# Tuning a minibinder against an archaeal protein

The target is a carboxymuconolactone decarboxylase family protein from a Candidatus Methanomethylophilaceae archaeon: MALTKEEKEEIAQKILNSIEAKYGNIPLVNQVLAQDPDLFIPTANMAKAALESDEKKLDAKTTYLCAVAAATGLGAQHCVAAQGKHAKEAGVTKDELREAMFIGSYMAMTRAQSYAFRVLEELYKEE

The starting design is a 64-residue minibinder: MSDQDLQYLAALLDFMKENSDDYDFVRSLIERAEADAAADGGSSATARRVERLMRRLDRYRARQ

Computed backbone of the complex, before any changes:
């Protein structure tokens, strides 16, 4: 007999409770996703595999430095804060975290410049 | 139970902590999966997956 919709909803809620117990809050993204357990449950597993699995090649410090750099480059304010906290808990120093944040910021800057400067060079091509 | 249903039970086990209030809920669902697999002849790949889930759940209890 298959899992009912209500049982899937309860599984999703129990995973949310575990997240809250570990991190002290539930991010809005997780709250909304959990309204559809078939979206939330696989997403929660993917996040655990990407960030917390014992099978990972990247150690915890490297994982969270990568996460912070990526979130910074995307301008994802809440992700920078959450992943920065995880990085600190994994032993990342302030100097290391600042460098990861700069790397992410730098990528965002050069992406904007690359687009803009192509337009600049095209506009003044004959000059 | 479907393969997806069993994956959802495995996912919940990955998030569970020892002495979780969730133990009885999860056990009841795995026991239902055991009964379903037994009704289908008992030695299928599904039955093996269910046995692994029950072993994981028993390890949680044994750590108490």
């Amino acid at each position: 007999m298959a899992l009912t919709k209500e049982e899937k909803e309860e599984i999703a809620q129990k995973i949310l409770n575990s997240i809250e117990a570990k991190y002290g809050n539930i991010p809005l993204v997780n709250q909304v996703l959990a309204q559809d357990p078939d979206l939330f449950i696989p997403t929660a597993n993917m996040a655990k595999a990407a960030l917390e699995s014992d099978e990972k090649k990247l150690d915890a410090k490297t994982t969270y430095l990568c996460a912070v750099a990526a979130a910074t480059g995307l301008g994802a304010q809440h992700c920078v804060a959450a992943q920065g906290k995880h990085a600190k808990e994994a032993g990342v120093t302030k100097d290391e975290l600042r460098e990861a944040m700069f790397i992410g910021s730098y990528m965002a800057m050069t992406r904007a410049q690359s687009y803009a400067f192509r337009v600049l060079e095209e506009l003044y091509k004959e000059e | 139970m479907s393969d997806q249903d069993l994956q959802y039970l495995a996912a919940l086990l990955d998030f569970m902590k020892e002495n979780s209030d969730d133990y009885d809920f999860v056990r009841s669902l795995i026991e239902r999966a055991e009964a379903d697999a037994a009704a289908d002849g008992g030695s299928s790949a599904t039955a093996r997956r269910v046995e692994r889930l029950m072993r994981r759940l028993d390890r949680y209890r044994a750590r108490q």

The site spans the target's N-terminal tail and two helical stretches, where hydrophobic Leu3, Ile11, Ile15 and Ile41 lie among charged Glu7, Lys14, Asp38 and Lys48. The binder faces it with the first two of its three helices. Every structure here, and every gain, loss or tie in binding, is computed rather than measured.

## Design 1: p.Asp5Glu/p.Asp22Thr

For the p.Asp5Glu/p.Asp22Thr variant, predicted binding strength shrinks sharply from the start. In binder helix 1, Glu5 keeps aspartate's hydrogen bond to the backbone of target Leu3. In helix 2, Thr22 still touches target Lys14 but lacks the charge for a salt bridge. That loss is a plausible cause, though binder Arg32 also drops its hydrogen bond to target Ala2. The starting design stays.

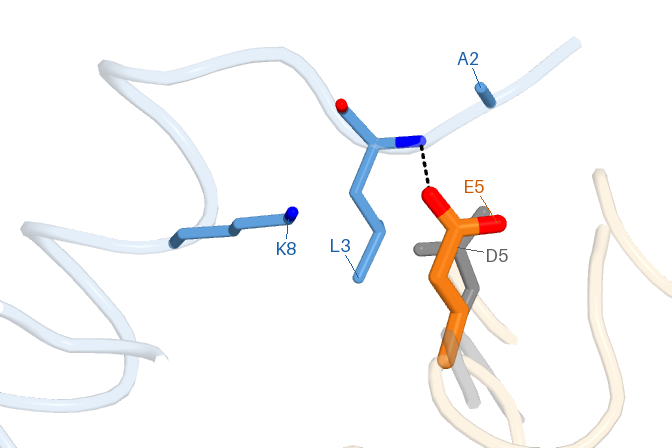
Binder p.Asp5Glu beside target Ala2, Leu3 and Lys8, with the old side chain gray, the new one orange and target residues blue. In every panel, a dashed line is a polar contact in that particular model; the text goes by what most predictions agree on, which may be fewer bonds.

## Design 2: p.Leu9Phe/p.Ala11Gly

The p.Leu9Phe/p.Ala11Gly pair makes predicted binding much weaker and is dropped. Both original helix 1 residues only graze the target, and the variant cannot be placed reliably. Phenylalanine may crowd its neighbors, or glycine may loosen the helix.

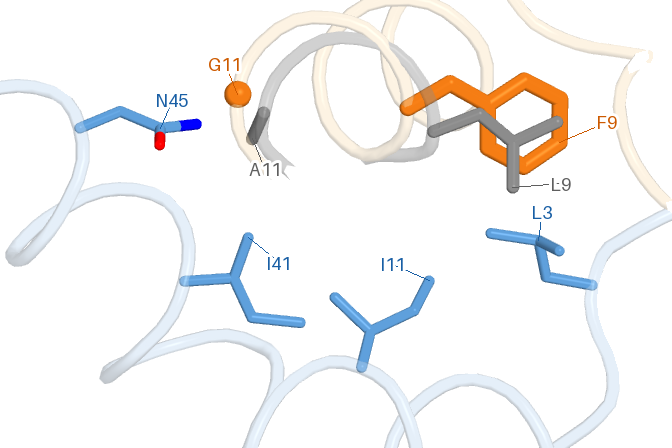
Binder p.Leu9Phe/p.Ala11Gly with target Leu3, Ile11, Ile41 and Asn45.

## Design 3: p.Ala11Ser/p.Phe25Tyr

The p.Ala11Ser/p.Phe25Tyr change is roughly neutral for modelled binding. Binder Ser11 gains a hydrogen bond to target Asn45. In helix 2, the more polar Tyr25 keeps phenylalanine's contacts with target Glu10 and Lys14 but loses Ile11. Gains and losses may cancel, and neither substitution is kept.

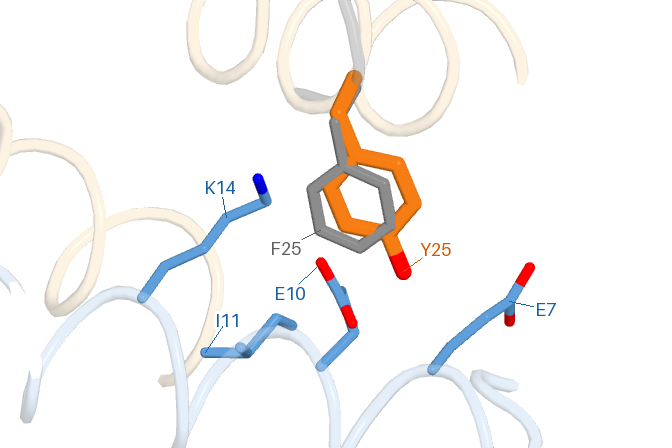
Binder p.Phe25Tyr with target Glu7, Glu10, Ile11 and Lys14.

## Design 4: p.Ala10Gly/p.Lys17Gly

For the p.Ala10Gly/p.Lys17Gly variant, computed binding strength grows. Binder position 10, in helix 1, and position 17, in the following loop, make no lasting target contact before or after, so contacts do not explain the gain. Glycine might ease the turn between helices. This becomes the best design so far.

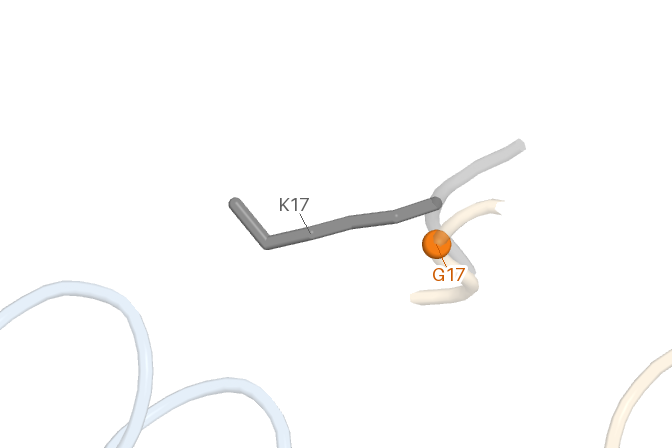
Binder p.Lys17Gly, with no target residue near enough to draw.

## Design 5: p.Leu12Lys/p.Phe15Val

The p.Leu12Lys/p.Phe15Val pair makes predicted binding weaker than in design 4. In binder helix 1, Phe15 reaches target Ile15, Ser18, Ile19, Ala44 and Lys48, whereas the smaller valine reaches only Ile15 and Ser18. Binder Lys12 retains leucine's contacts with target Ile11 and Lys14, but brings a positive charge toward a hydrophobic residue and another lysine. Either could be costly, and both are discarded.

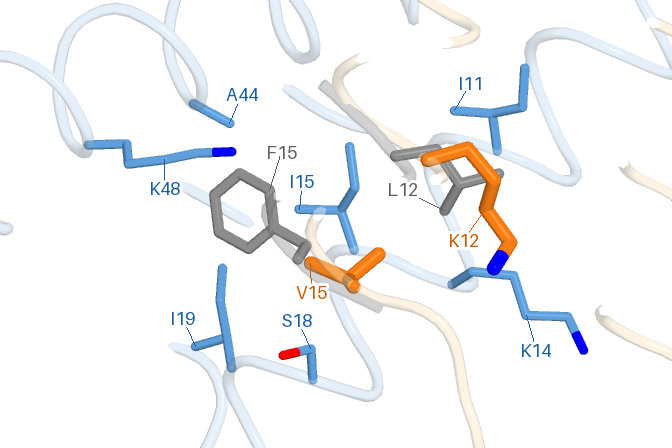
Binder p.Leu12Lys/p.Phe15Val with target Ile11, Lys14, Ile15, Ser18, Ile19, Ala44 and Lys48.

## Design 6: p.Asp14Ala/p.Phe25Lys/p.Arg32Met

The p.Asp14Ala/p.Phe25Lys/p.Arg32Met change badly hurts predicted binding. It removes the binder's aspartate beside target Lys48, its aromatic ring against target Ile11 and its salt bridge to target Glu7. No trustworthy bound arrangement emerges, so the new contacts are unknown and the blame cannot be divided. Design 4 stands.

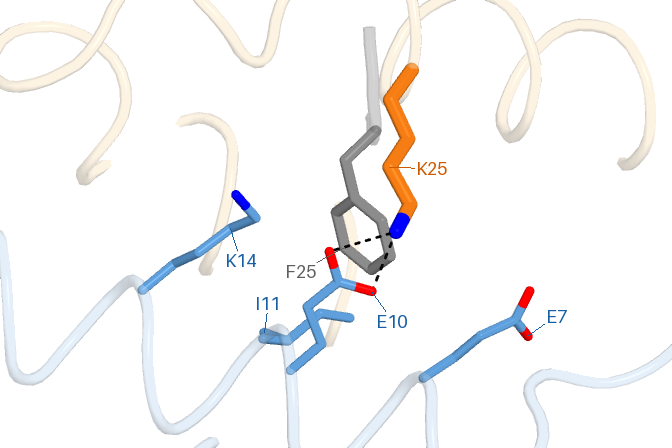
Binder p.Phe25Lys with target Glu7, Glu10, Ile11 and Lys14.

## Design 7: p.Tyr8Val/p.Arg32Ile

For the p.Tyr8Val/p.Arg32Ile variant, expected binding strength falls steeply, and the binder's placement is uncertain. Tyr8, in binder helix 1, normally nestles among target Leu3, Lys8, Ile41 and Pro42 and hydrogen-bonds to Asp38. Valine is probably too short to span that patch, and isoleucine cannot replace arginine's charge opposite target Glu7. Neither is kept.

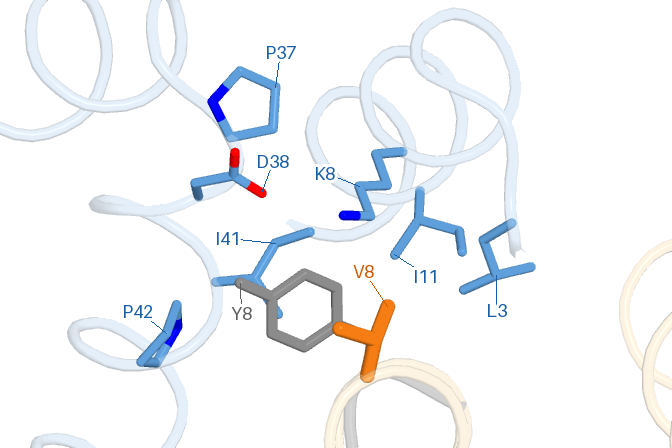
Binder p.Tyr8Val with target residues including Leu3, Lys8, Asp38, Ile41 and Pro42.

## Design 8: p.Asp14Asn/p.Glu31Leu

The p.Asp14Asn/p.Glu31Leu pair makes modelled binding stronger. In binder helix 1, Asp14 rests against target Lys48, while Asn14, whose amide can both donate and accept hydrogen bonds, bonds to target Asn45. Position 31 in helix 2 has no consistent target contact with either side chain. The new bond is an appealing explanation, but leucine could also stabilize its helix. Both join the best design so far.

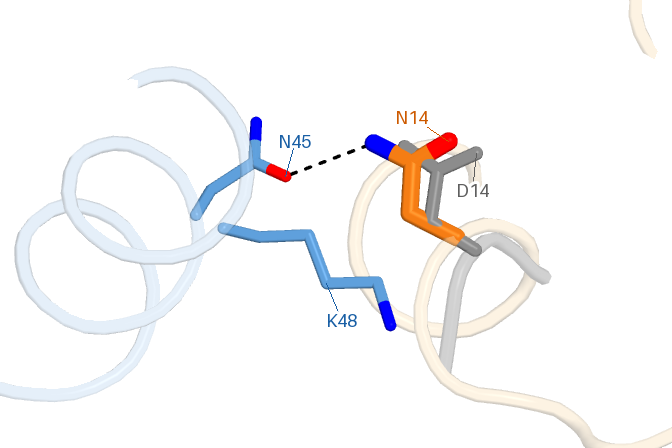
Binder p.Asp14Asn with target Asn45 and Lys48.

## Design 9: p.Asp40Thr/p.Gly42Ala

The p.Asp40Thr/p.Gly42Ala change is about neutral for predicted binding relative to design 8. These binder positions, in helix 2 and the next loop, stay off the interface, which fits the result. Design 8 remains the base.

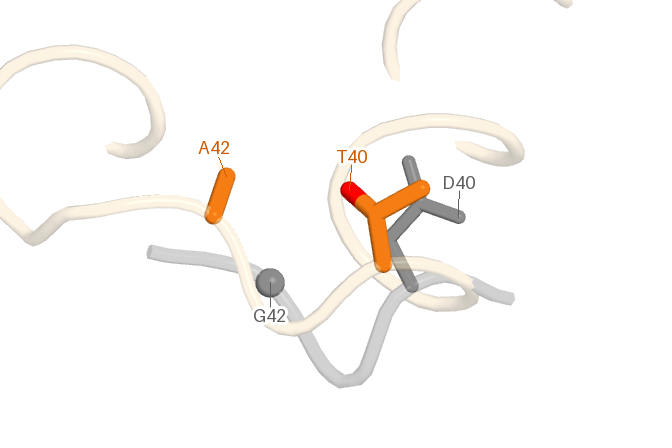
Binder p.Asp40Thr/p.Gly42Ala, with no target residue within drawing range.

## Design 10: p.Asn14Asp/p.Arg32Thr

For the p.Asn14Asp/p.Arg32Thr variant, computed binding strength shrinks greatly. Binder Asp14 returns to target Lys48, giving up the bond to Asn45. Binder Thr32, short and uncharged, loses the salt bridge to target Glu7 and merely brushes target Met1. Both lost polar links may matter, and the pair is rejected.

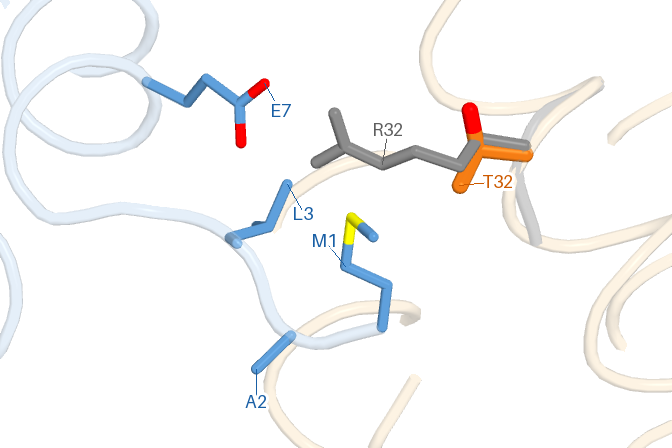
Binder p.Arg32Thr with target Met1, Ala2, Leu3 and Glu7.

## Design 11: p.Tyr8Phe/p.Phe15Tyr/p.Phe25Ile

The p.Tyr8Phe/p.Phe15Tyr/p.Phe25Ile combination makes predicted binding weaker. Binder Phe8 preserves the ring's packing but has no hydroxyl for target Asp38, and binder Ile25 loses touch with target Ile11. Binder Tyr15 adds contact with target Ile19 and a hydrogen bond to the backbone of target Ala44, apparently too little to compensate. None is carried forward.

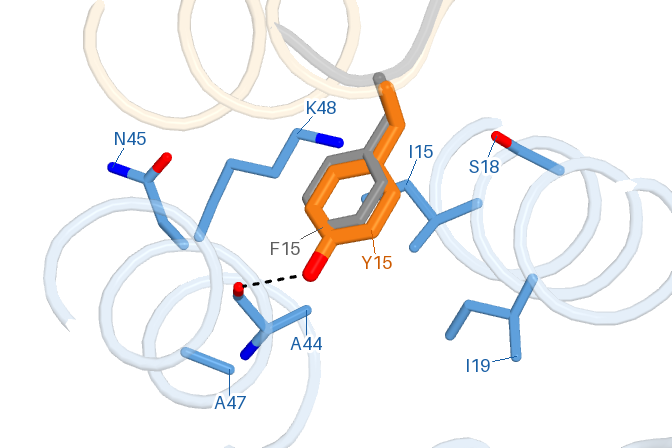
Binder p.Phe15Tyr with target residues including Ile15, Ser18, Ile19, Ala44 and Lys48.

## Design 12: p.Asp5Leu/p.Leu12Ala/p.Asp36Asn

The p.Asp5Leu/p.Leu12Ala/p.Asp36Asn change severely hurts modelled binding. Binder Leu5 and Asn36 still touch target Leu3 and Met1, respectively, but lose the aspartates' hydrogen bonds to the backbone there. Binder Ala12 hardly reaches target Ile11, where leucine lies against both Ile11 and Lys14. A looser hold on the tail and thinner packing may both contribute. Design 8 stays.

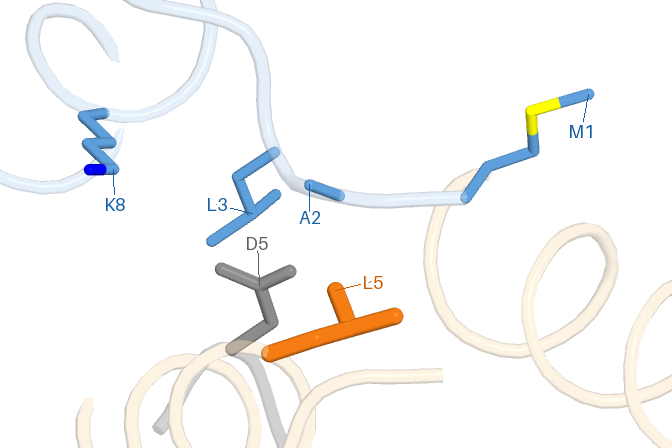
Binder p.Asp5Leu with target Met1, Ala2, Leu3 and Lys8.

## Design 13: p.Phe15Gln/p.Asp22Glu

For the p.Phe15Gln/p.Asp22Glu variant, predicted binding strength drops sharply. Binder Gln15 keeps its backbone hydrogen bond to target Ser18, but its packing narrows to target Ile15. Binder Glu22 stays negative yet loses the salt bridge to target Lys14, suggesting that length matters as well as charge. Both are set aside.

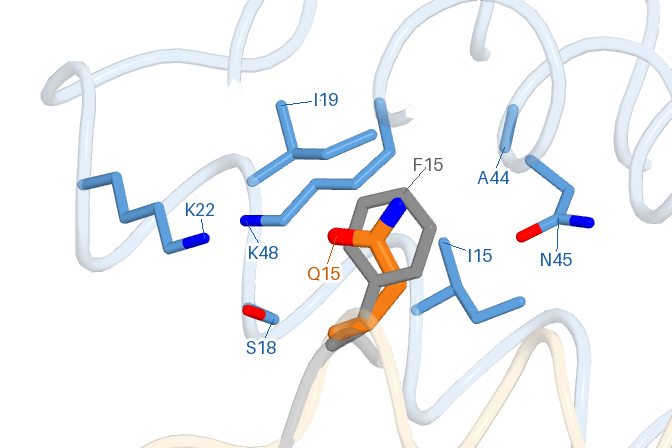
Binder p.Phe15Gln with target residues including Ile15, Ser18, Ala44 and Lys48.

## Design 14: p.Met1His/p.Arg32Glu

The p.Met1His/p.Arg32Glu pair makes expected binding weaker and is not kept. Binder Glu32 touches target Met1 but replaces the salt bridge to target Glu7 with a likely repulsion. At the binder's tip, His1 trades contact with target Leu3 for Met1 and Ala2, hydrogen-bonding to the backbone of target Met1. That may cushion the loss, which is smaller than in the other designs replacing Arg32.

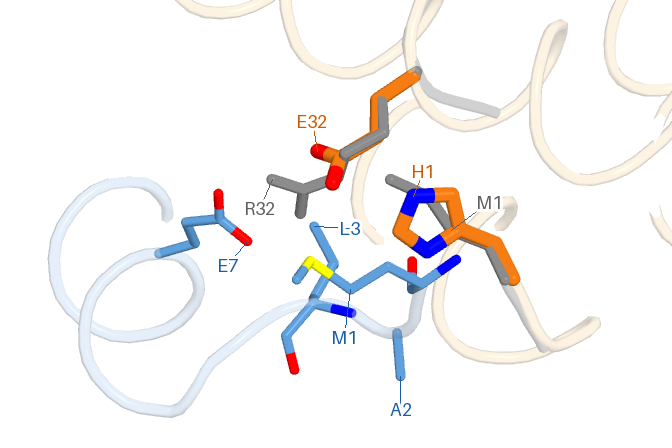
Binder p.Met1His/p.Arg32Glu with target Met1, Ala2, Leu3 and Glu7.

## Design 15: p.Asp24Arg/p.Asp40Thr/p.Arg59Glu

The p.Asp24Arg/p.Asp40Thr/p.Arg59Glu change helps predicted binding. Binder positions 24 and 40 in helix 2 and 59 in helix 3 have no persistent target contact in either form, so the interface offers no explanation. Redistributed surface charge might favor the binder's fold. All three enter the best design so far.

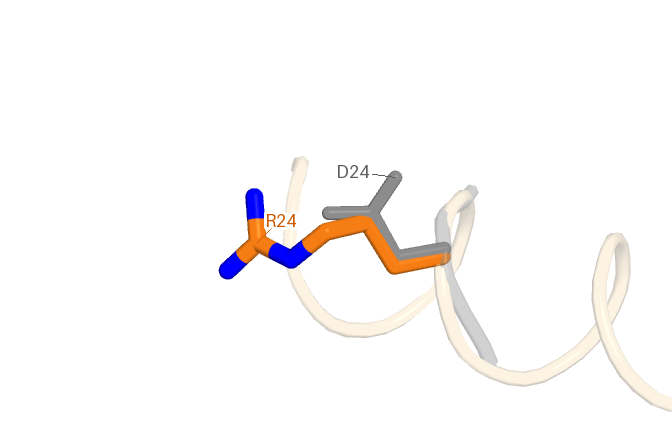
Binder p.Asp24Arg, with no target residue close enough to show.

## Design 16: p.Ile30Leu/p.Arg56Gln/p.Gln64Asn

For the p.Ile30Leu/p.Arg56Gln/p.Gln64Asn variant, modelled binding strength shrinks relative to design 15. These binder positions, in helix 2, helix 3 and the C-terminal end, remain off the interface. Binder Leu9 loses contact with target Leu3, hinting at an indirect shift, but the cause is unclear. The substitutions are dropped.

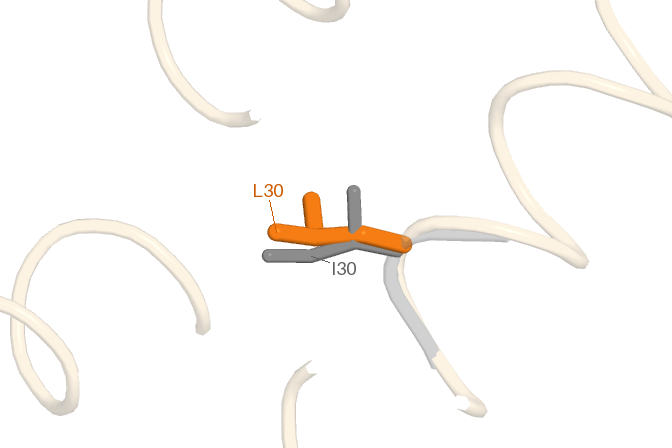
Binder p.Ile30Leu, with no target residue near enough to appear.

## The final design

Design 15 is the overall best, with a confidently modelled interface and much stronger predicted binding than the start. It carries p.Ala10Gly/p.Asp14Asn/p.Lys17Gly/p.Asp24Arg/p.Glu31Leu/p.Asp40Thr/p.Arg59Glu.

Its sequence is: MSDQDLQYLGALLNFMGENSDDYRFVRSLILRAEADAAATGGSSATARRVERLMRRLDEYRARQ

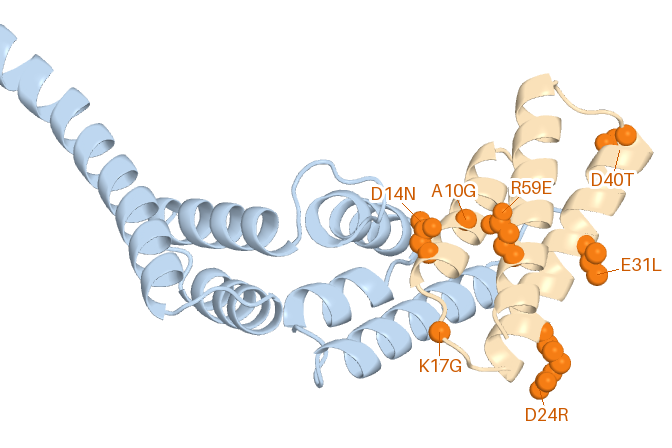
The final complex, with the target pale blue, the binder pale orange and side chains that differ from the start as orange spheres.

## What this target wants

The predictions favor large aromatic and hydrophobic side chains at the center. Binder Tyr8 covers target Ile41 and Pro42 while bonding to Asp38, binder Phe15 spans target Ile15 and Ala44, and binder Leu12 and Phe25 cover target Ile11 and Lys14.

Around that center, they favor well-fitted polar partners: binder Asp22 for target Lys14, binder Arg32 for target Glu7, binder Asn14 for target Asn45, and binder Asp5 and Asp36 for the backbone of the target's tail. Substitutions always come in groups here, so each residue's role is an inference.

Positions away from the interface are worth exploring, since they hold every retained substitution except Asn14, although changes there can also weaken predicted binding. At the interface, the predictions argue against shrinking the central side chains, replacing them with lysine or glutamine, breaking the salt bridges, or setting a negative charge beside target Glu7.